# Reading substitutions in a nanobody designed against an excisionase

The target, an excisionase from Comamonadaceae, or possibly one domain of it: MKHTVTPKASTGTTVQPSIEPEWVLAAKYHELTGVTPTAVHQRRKEGKWLDGTHCAVINRRLYVNVRKADEWIRNQISQRQRAF

The starting binder, a nanobody of 123 residues: QVQLVESGGGLVQPGGSLRLSCAASGRGFSEYIMNWVRQPPGKGLEWVSGIVLNGRITVYADSVEGRFTIIRDNDKKMVYLQMTSLKTEDTAVYYCAKDKDPGGGSPELVLSEGQGTQVTVSS

In silico complex, binder last:
């Protein structure tokens, strides 16, 4: 019995241009979201935000990974439906 | 100090639409994550939706996702809840609430001190 293998067709191209920087200074993240640099330091100190994932200190400046930090905040907000 | 007043509730049929409004007064509105919570008859408070300062992130309870849209207008100090495909289970008093700390530094919410706005979904 022969098996016929049909090549999987390429999916159509959907282009969503993204110009957002992945890493920004904490002051810029504050402008985008309202999360203060103090809150970032506190979350980092408490182990809630991890270096290399949500934030980083490079040359004594605090940076935030926008996508990862936004994901974390979204999850924290959504958890409220269990806490109520 | 921010004061919050809800309006726009009413009686609608299942499948209907309604837009709630929350008018803020006082200073610093744009610095807070804003939320909607609701209290169904005979039940405790239930969180509905939240929106960050510039609207970049919106989050919804599973029960309302895809049907409700939270919107803010910082210039007018307004938060809205656009509700569509309403169900009888959406019957509740709706309150707006701000996060206790600017920028979401605390998980605590501060509800309006008012009576909220009643939404009744009934045939």
């Amino acid at each position: 019995m022969k098996h016929t293998v049909t090549p999987k067709a390429s999916t159509g191209t959907t282009v969503q241009p993204s110009i957002e920087p992945e890493w920004v200074l904490a002051a810029k993240y504050h402008e985008l979201t309202g999360v203060t640099p103090t809150a970032v330091h506190q979350r980092r100190k408490e182990g809630k935000w991890l270096d290399g994932t949500h934030c980083a200190v490079i040359n004594r400046r605090l940076y935030v990974n926008v996508r990862k930090a936004d994901e974390w905040i979204r999850n924290q907000i959504s958890q409220r439906q269990r806490a109520f | 100090q921010v004061q919050l007043v809800e309006s726009g509730g009413g009686l609608v049929q299942p499948g209907g639409s309604l837009r709630l409004s929350c008018a803020a007064s006082g200073r610093g509105f744009s610095e807070y994550i804003m939320n909607w919570v609701r209290q169904p008859p005979g039940k405790g408070l239930e969180w509905v939706s939240g929106i960050v300062l510039n609207g970049r992130i919106t989050v919804y309870a599973d029960s309302v996702e895809g049907r409700f849209t939270i919107i803010r207008d910082n210039d007018k100090k307004m938060v809205y809840l656009q509700m569509t495909s309403l169900k009888t289970e959406d019957t509740a008093v709706y309150y707006c609430a701000k996060d206790k700390d600017p920028g979401g530094g605390s998980p605590e919410l501060v509800l309006s001190e008012g009576q909220g706005t009643q939404v009744t979904v009934s045939s």

Numbering runs sequentially along each chain, without an antibody scheme. The site centres on a largely helical stretch of the target, where charged D70, R74 and R80 lie among hydrophobic I73 and I77, followed by F84 in a loop. A neighbouring patch includes target L32, T33 and G34.

All structures and binding outcomes here are computed from modelled interfaces, not measured. Each step makes substitutions in the binder and is compared with the template, the best design so far.

## Step 1

Is R56N with L109W an upgrade over the starting template for binding?

Prediction: No, it's a downgrade. In the template, binder R56 forms a salt bridge with target D70, and binder L109 rests against target R80 and F84. The variant cannot be placed reliably. Asparagine's lack of charge or tryptophan's bulk could be responsible.

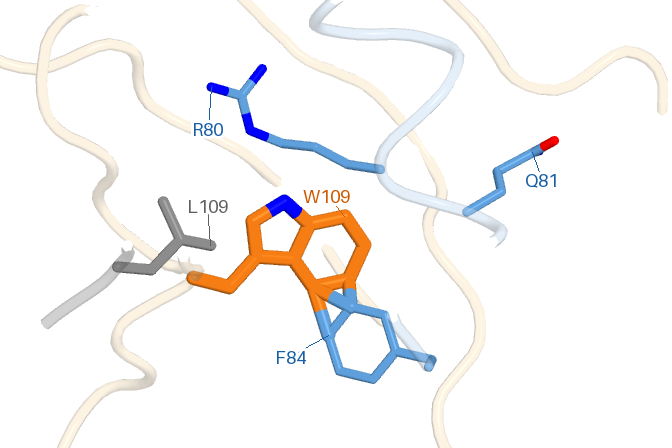
Binder L109W beside target R80, Q81 and F84, with the old side chain gray, the new one orange and target residues blue. These views use one predicted model apiece and draw its polar contacts as dashes; the text counts only contacts that most of the models share.

## Step 2

Do N35T, R56L, I57P and S106R together affect how the binder binds the target?

Prediction: They seem to: binding weakens greatly. No dependable pose emerges. Binder N35 and S106 only graze target R80 in the template, so the likelier causes are losing the R56 salt bridge and disturbing I57, which lies against target D70, I73 and R74. Proline may also distort the backbone there.

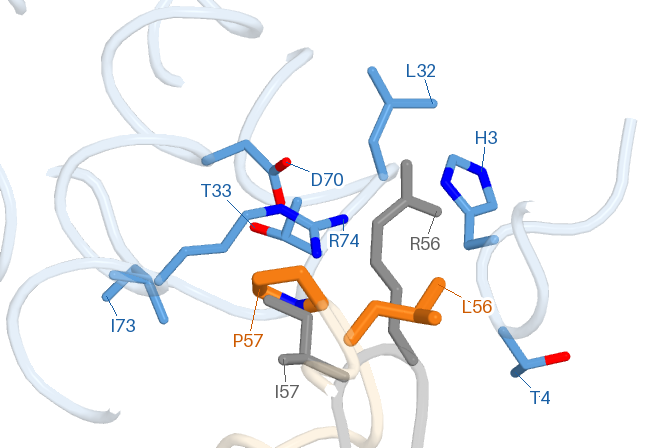
Binder I57P and R56L with target L32, T33, D70, I73 and R74.

## Step 3

Does binding get worse or better with G103I and P107Y?

Prediction: Most likely neither. Both original residues barely reach the target. Binder I103 now meets target A39 and makes a backbone hydrogen bond to target R43, while binder Y107 lies against target Q76 and R80, hydrogen bonding to the former. These extra contacts bring no clear predicted benefit, and the template stays.

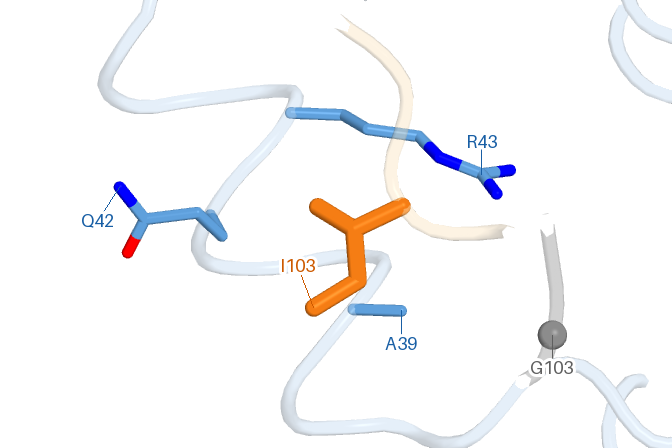
Binder G103I near target A39, Q42 and R43, with the old binder laid onto the new pose.

## Step 4

Is the combination G50I, V59A, D99M and L109Y an upgrade?

Prediction: No, it's a large downgrade, with no trustworthy pose. Methionine cannot keep binder D99's salt bridge to target R80, and alanine offers less than V59 to target R74, I77 and S78. The other substitutions add bulk near target I77, R80 and F84. Any of these could contribute.

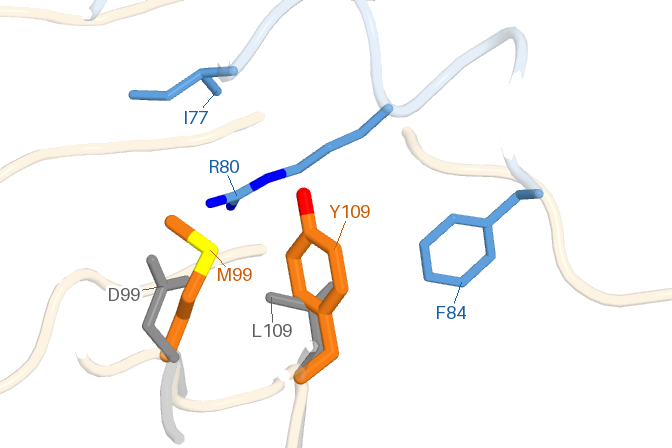
Binder L109Y and D99M near target I77, R80 and F84, with the variant laid onto the template's pose.

## Step 5

Does N54T affect how the binder binds the target?

Prediction: It seems to: binding improves. Threonine keeps asparagine's hydrogen bond to the backbone of target L32 and adds packing against target L32 and T33. A hydroxyl beside a methyl group plausibly lets one short side chain do both jobs. Binder R56 also gains packing on target L32, and binder D99 on target R80. N54T enters the template.

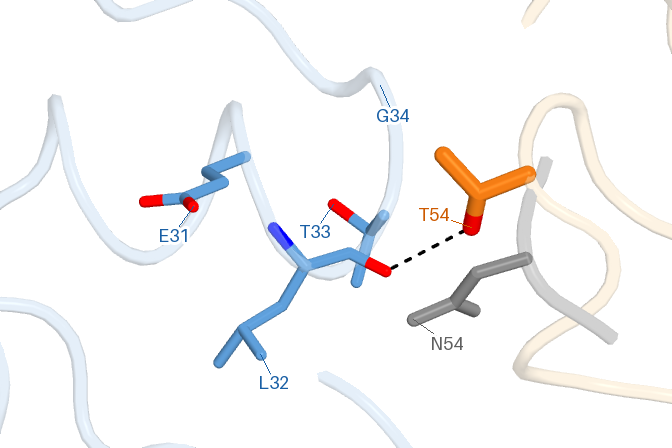
Binder N54T beside target E31, L32, T33 and G34.

## Step 6

Does binding get worse or better with I33Y?

Prediction: Most likely neither. Tyrosine leans on target I77 just as isoleucine does, suggesting room for either side chain. Binder P102 gains contacts with target I77 and R80, while binder D99 loses its packing against that arginine. The template keeps I33.

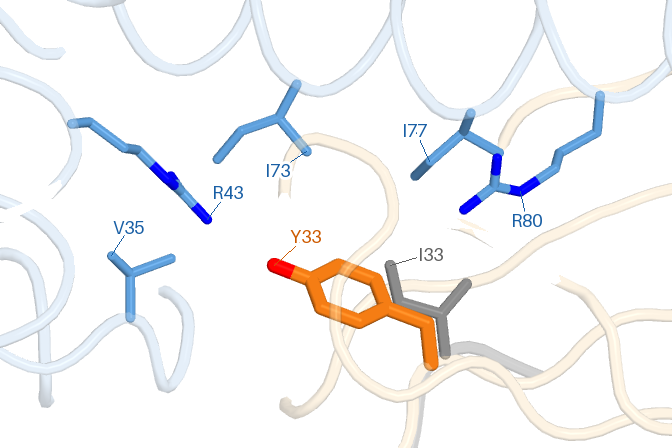
Binder I33Y among target V35, R43, I73, I77 and R80.

## Step 7

Is D99W an upgrade over the template?

Prediction: No, it's a downgrade. Tryptophan spreads across target Q76, I77 and R80, but gives up aspartate's salt bridge to R80. Broader contact apparently cannot replace a negative charge facing this arginine.

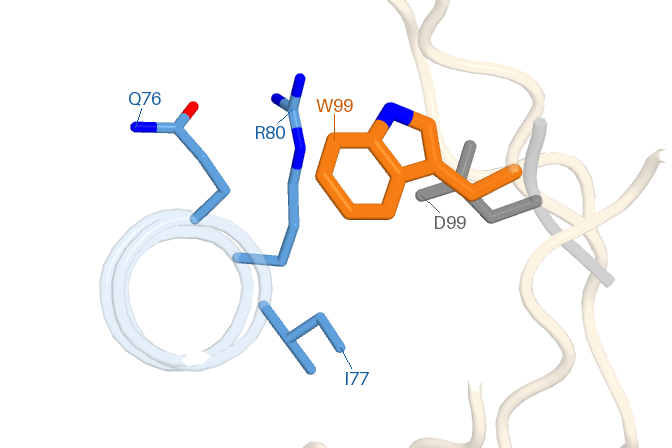
Binder D99W with target Q76, I77 and R80.

## Step 8

Does G104P affect binding?

Prediction: It doesn't appear to. Binder G104 makes a backbone hydrogen bond to target K48, whereas proline only brushes target K48 and Q76. That bond therefore seems to contribute little. G104P is not carried forward.

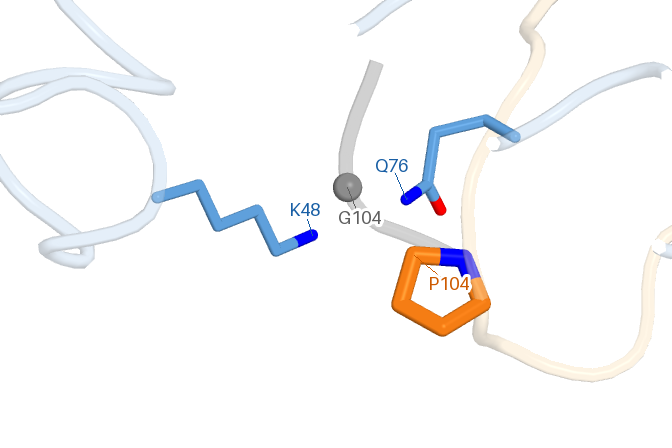
Binder G104P near target K48 and Q76, with the old binder laid onto the new pose.

## Step 9

Is binding worse or better with V59H and P102Q?

Prediction: Much worse, most likely. In the template, binder V59 nestles against target R74, I77 and S78, and binder P102 makes a backbone hydrogen bond to target R43. The variant's placement is uncertain. A larger, more polar histidine may fit poorly against the helix, though its effect cannot be separated from that of P102Q.

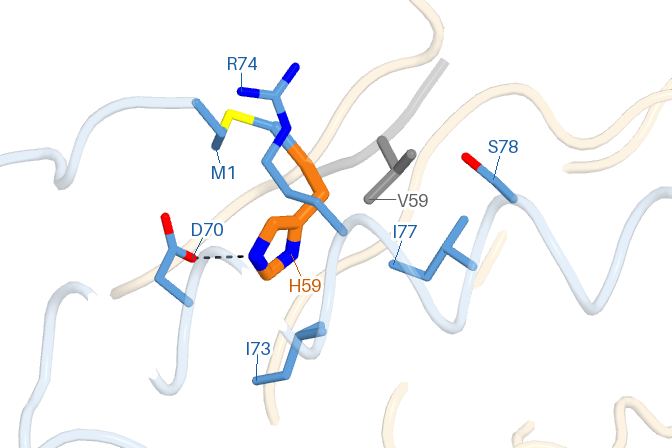
Binder V59H with target D70, I73, R74, I77 and S78.

## Step 10

Do T54R, R56G, G103S and P107Y add up to an upgrade?

Prediction: No, they are a large downgrade, and the model finds no convincing arrangement. The variant replaces binder T54, fitted against target L32 and T33, and removes the salt bridge to target D70. These are the stronger suspects, since binder positions 103 and 107 tolerate change in step 3.

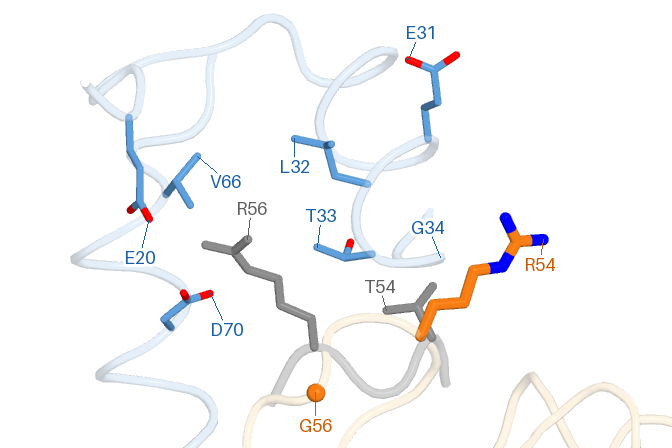
Binder T54R and R56G with target E20, L32, T33, G34 and D70.

## Step 11

Do L53D and L109F affect how the binder binds?

Prediction: They seem to: binding weakens. Binder L53 contacts target G34 in the template, and binder L109 contacts target R80 and F84. The new contacts cannot be read with confidence. Aspartate brings a charge that is costly to bury, and phenylalanine a wider, rigid ring, so either might interfere.

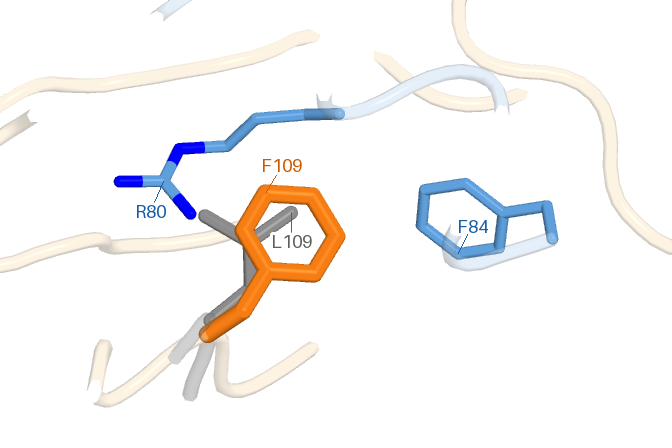
Binder L109F beside target R80 and F84.

## Step 12

Does binding get worse or better with V52T and P102M?

Prediction: Better, most likely. Binder position 52 only skims target I73 and I77 before and after. Binder M102 loses proline's backbone hydrogen bond to target R43 and sits loosely near target R43 and Q76. Elsewhere, binder D62 gains a backbone hydrogen bond to target Q81, while some packing on target L32 and S78 disappears. The contacts do not clearly explain the gain. Both substitutions enter the template.

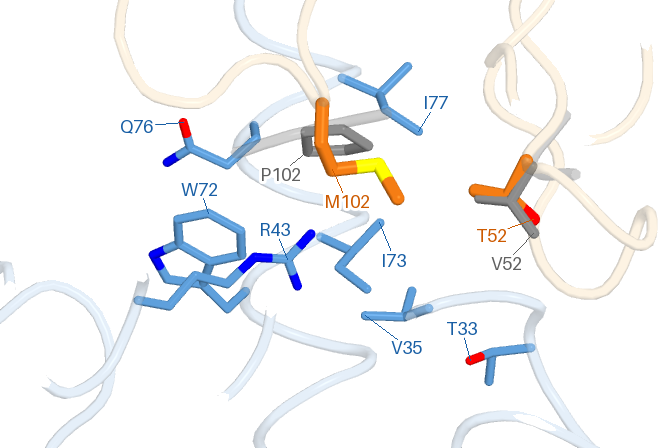
Binder P102M and V52T with target T33, R43, I73, Q76 and I77.

## Step 13

Is the set T54N, I57Y, M102T and P107L an upgrade?

Prediction: No, it's a large downgrade. Tyrosine at binder 57 gains a hydrogen bond to target D70 but loses isoleucine's hydrophobic contact with target I73, possibly a poor trade. T54N reverses an earlier predicted gain, although here both residues make the same contacts. Binder positions 102 and 107 remain peripheral. No single cause is isolated.

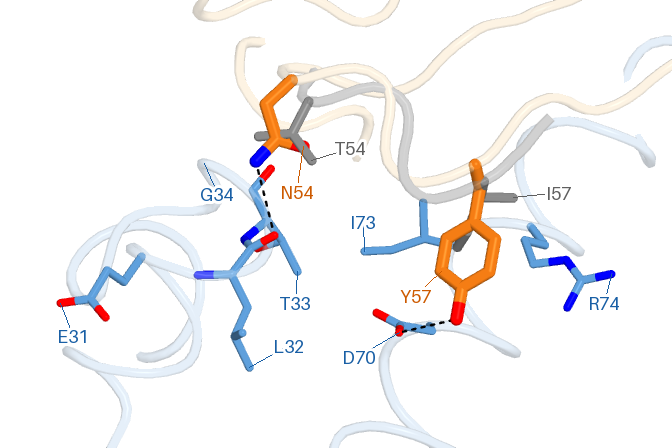
Binder I57Y and T54N with target L32, T33, D70, I73 and R74.

## Step 14

Do L53Q, T58S, G104T and G105L together affect binding?

Prediction: They seem to: binding improves. Where glycine scarcely reaches target Q76, binder L105 packs against target W72, I73, Q76 and I77, a largely hydrophobic surface that should suit leucine. Binder T104 trades glycine's faint contact with target K48 for a hydrogen bond to target R43, and the backbones of binder G103 and target T36 now hydrogen bond.

Binder Q53 keeps the contact with target G34, while binder S58 loses a backbone hydrogen bond to target R74. Binder I33 and L109 give up packing on target I77 and R80, respectively. This step alone cannot divide the credit, and all four substitutions enter the template.

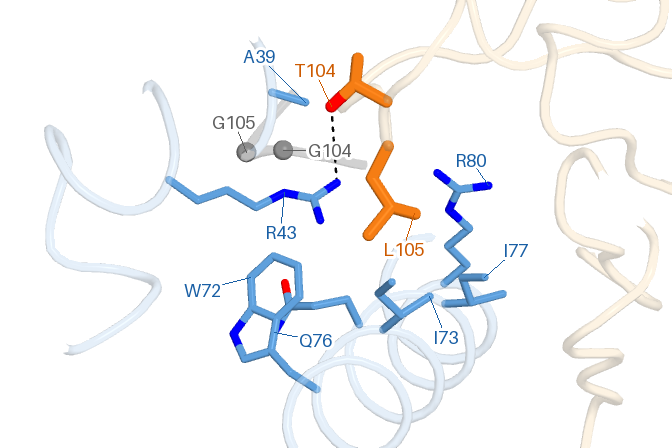
Binder G105L and G104T near target R43, W72, I73, Q76 and I77, with the old binder laid onto the new pose.

## Step 15

Does binding get worse or better with L105G?

Prediction: Worse, most likely. Glycine leaves the patch around target W72 and I73 and only grazes target K48. The backbone hydrogen bonds from binder G103 to target T36 and from binder S106 to target R80 also vanish, though binder M102 and L109 gain some packing. This reversal isolates the leucine, which probably both covers the helix and steadies its own loop.

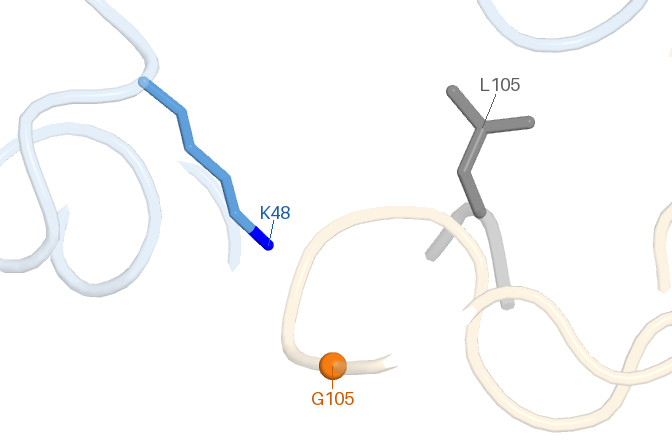
Binder L105G with target K48, the old binder laid onto the new pose.

## Step 16

Are I33R, T104L, S106E and L109W an upgrade over the template?

Prediction: No, they are a large downgrade, leaving the pose unresolved. Leucine lacks the hydroxyl of binder T104, which hydrogen bonds to target R43. I33R and S106E put new charges near target R80, which binder I33 only skims and binder S106 holds through its backbone. Tryptophan may crowd target F84. Which change matters most is unclear.

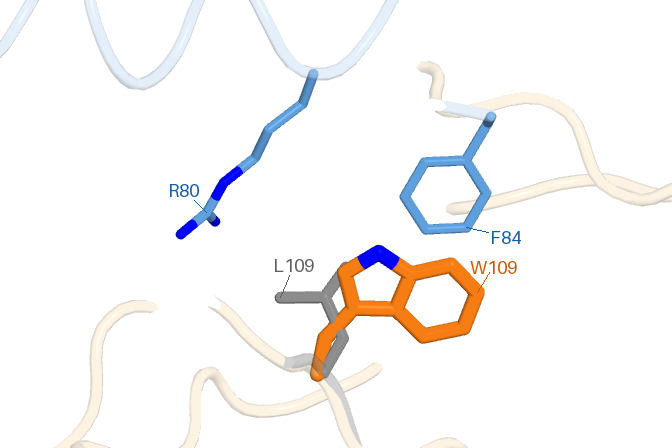
Binder L109W near target R80 and F84, with the variant laid onto the template's pose.

## Step 17

Do N35Y, R56S, T104V and S106I affect binding?

Prediction: They seem to: binding weakens sharply. Binder S56 loses arginine's salt bridges to target E20 and D70. Binder Y35 touches target R80 without asparagine's hydrogen bond, binder V104 exchanges the bond to target R43 for packing on target Q42, and binder I106 loses the backbone bond to target R80. Losing so much polar pairing is a plausible cause.

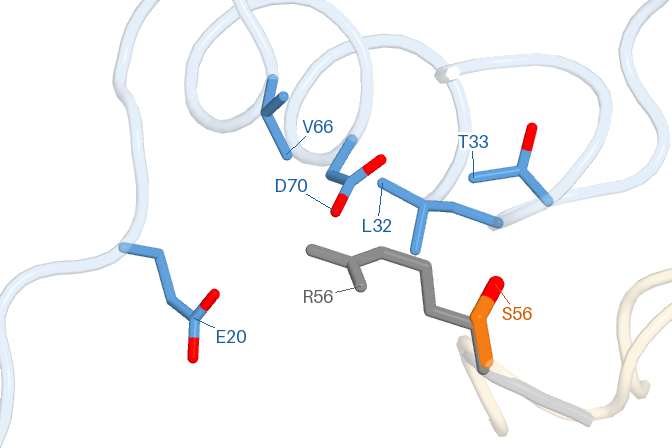
Binder R56S with target E20, L32, T33, V66 and D70.

## Step 18

Is binding worse or better with D99G?

Prediction: Much worse, most likely. The salt bridge to target R80 disappears, and glycine makes no lasting contact in its place. Binder Q53, T54 and G103 also lose contacts with target G34, L32 and T36, respectively. Together with D99W, this suggests that the charge pair anchors the interface.

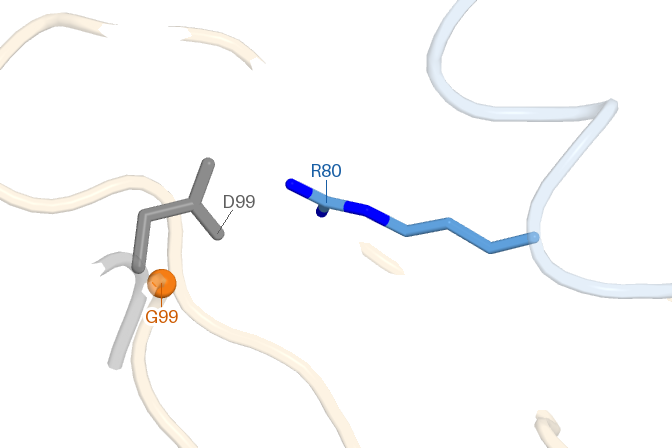
Binder D99G beside target R80.

## Step 19

Is N35Y alone an upgrade?

Prediction: No, it's a large downgrade. Tyrosine replaces the hydrogen bond to target R80 with packing, and the binder shifts. Binder M102 gains contact with target I73 and Q76, but binder W47, Q53 and T54 lose packing on target R80, G34 and L32. The ring is probably too large for this spot, which may also explain part of step 17.

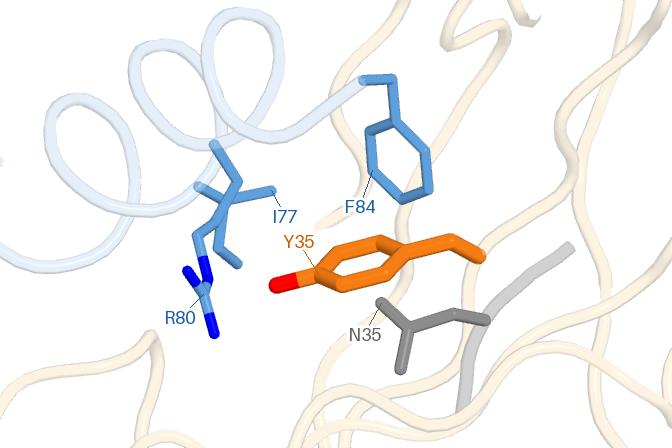
Binder N35Y with target I77, R80 and F84.

## What the target wants from a binder

The best design in the series is the template from step 14, predicted to bind far better than the start. It carries V52T, L53Q, N54T, T58S, P102M, G104T and G105L, and its interface is modelled with confidence.

Its sequence: QVQLVESGGGLVQPGGSLRLSCAASGRGFSEYIMNWVRQPPGKGLEWVSGITQTGRISVYADSVEGRFTIIRDNDKKMVYLQMTSLKTEDTAVYYCAKDKDMGTLSPELVLSEGQGTQVTVSS

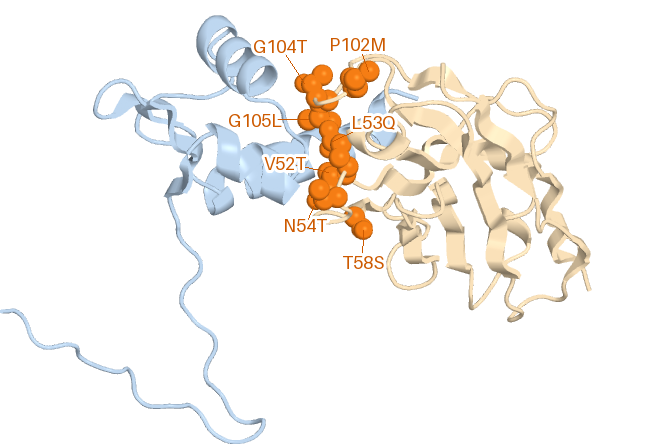
The final complex, with the target pale blue, the binder pale orange and side chains that differ from the start as orange spheres.

The predictions favor compact polar partners for target R80: aspartate at binder 99 for a salt bridge, and asparagine at binder 35 for a hydrogen bond. Single substitutions support both. They also favor arginine at binder 56, facing target E20 and D70. Every variant without it fares worse, although each carries other changes.

Along the target helix, they favor aliphatic side chains. Binder L105 has the most direct support, while the evidence for binder I57 and V59 comes from combined substitutions. Binder W47 spans target I77, R80, Q81 and F84, and binder V37, L45 and L109 gather around target F84. On the neighbouring surface, threonine at binder 54 suits target L32 and T33. Binder T104 supplies a hydrogen bond to target R43, though its own worth is not isolated.

The predictions argue against removing the charge at binder 56 or 99, or placing a bulky ring at binder 35. Rings at binder 57, 59 and 109 are also suspect, since they appear only in combinations that fare worse. Extra contact alone is no promise of better predicted binding: the favored designs keep their charge pairs and cover the helix with side chains that fit.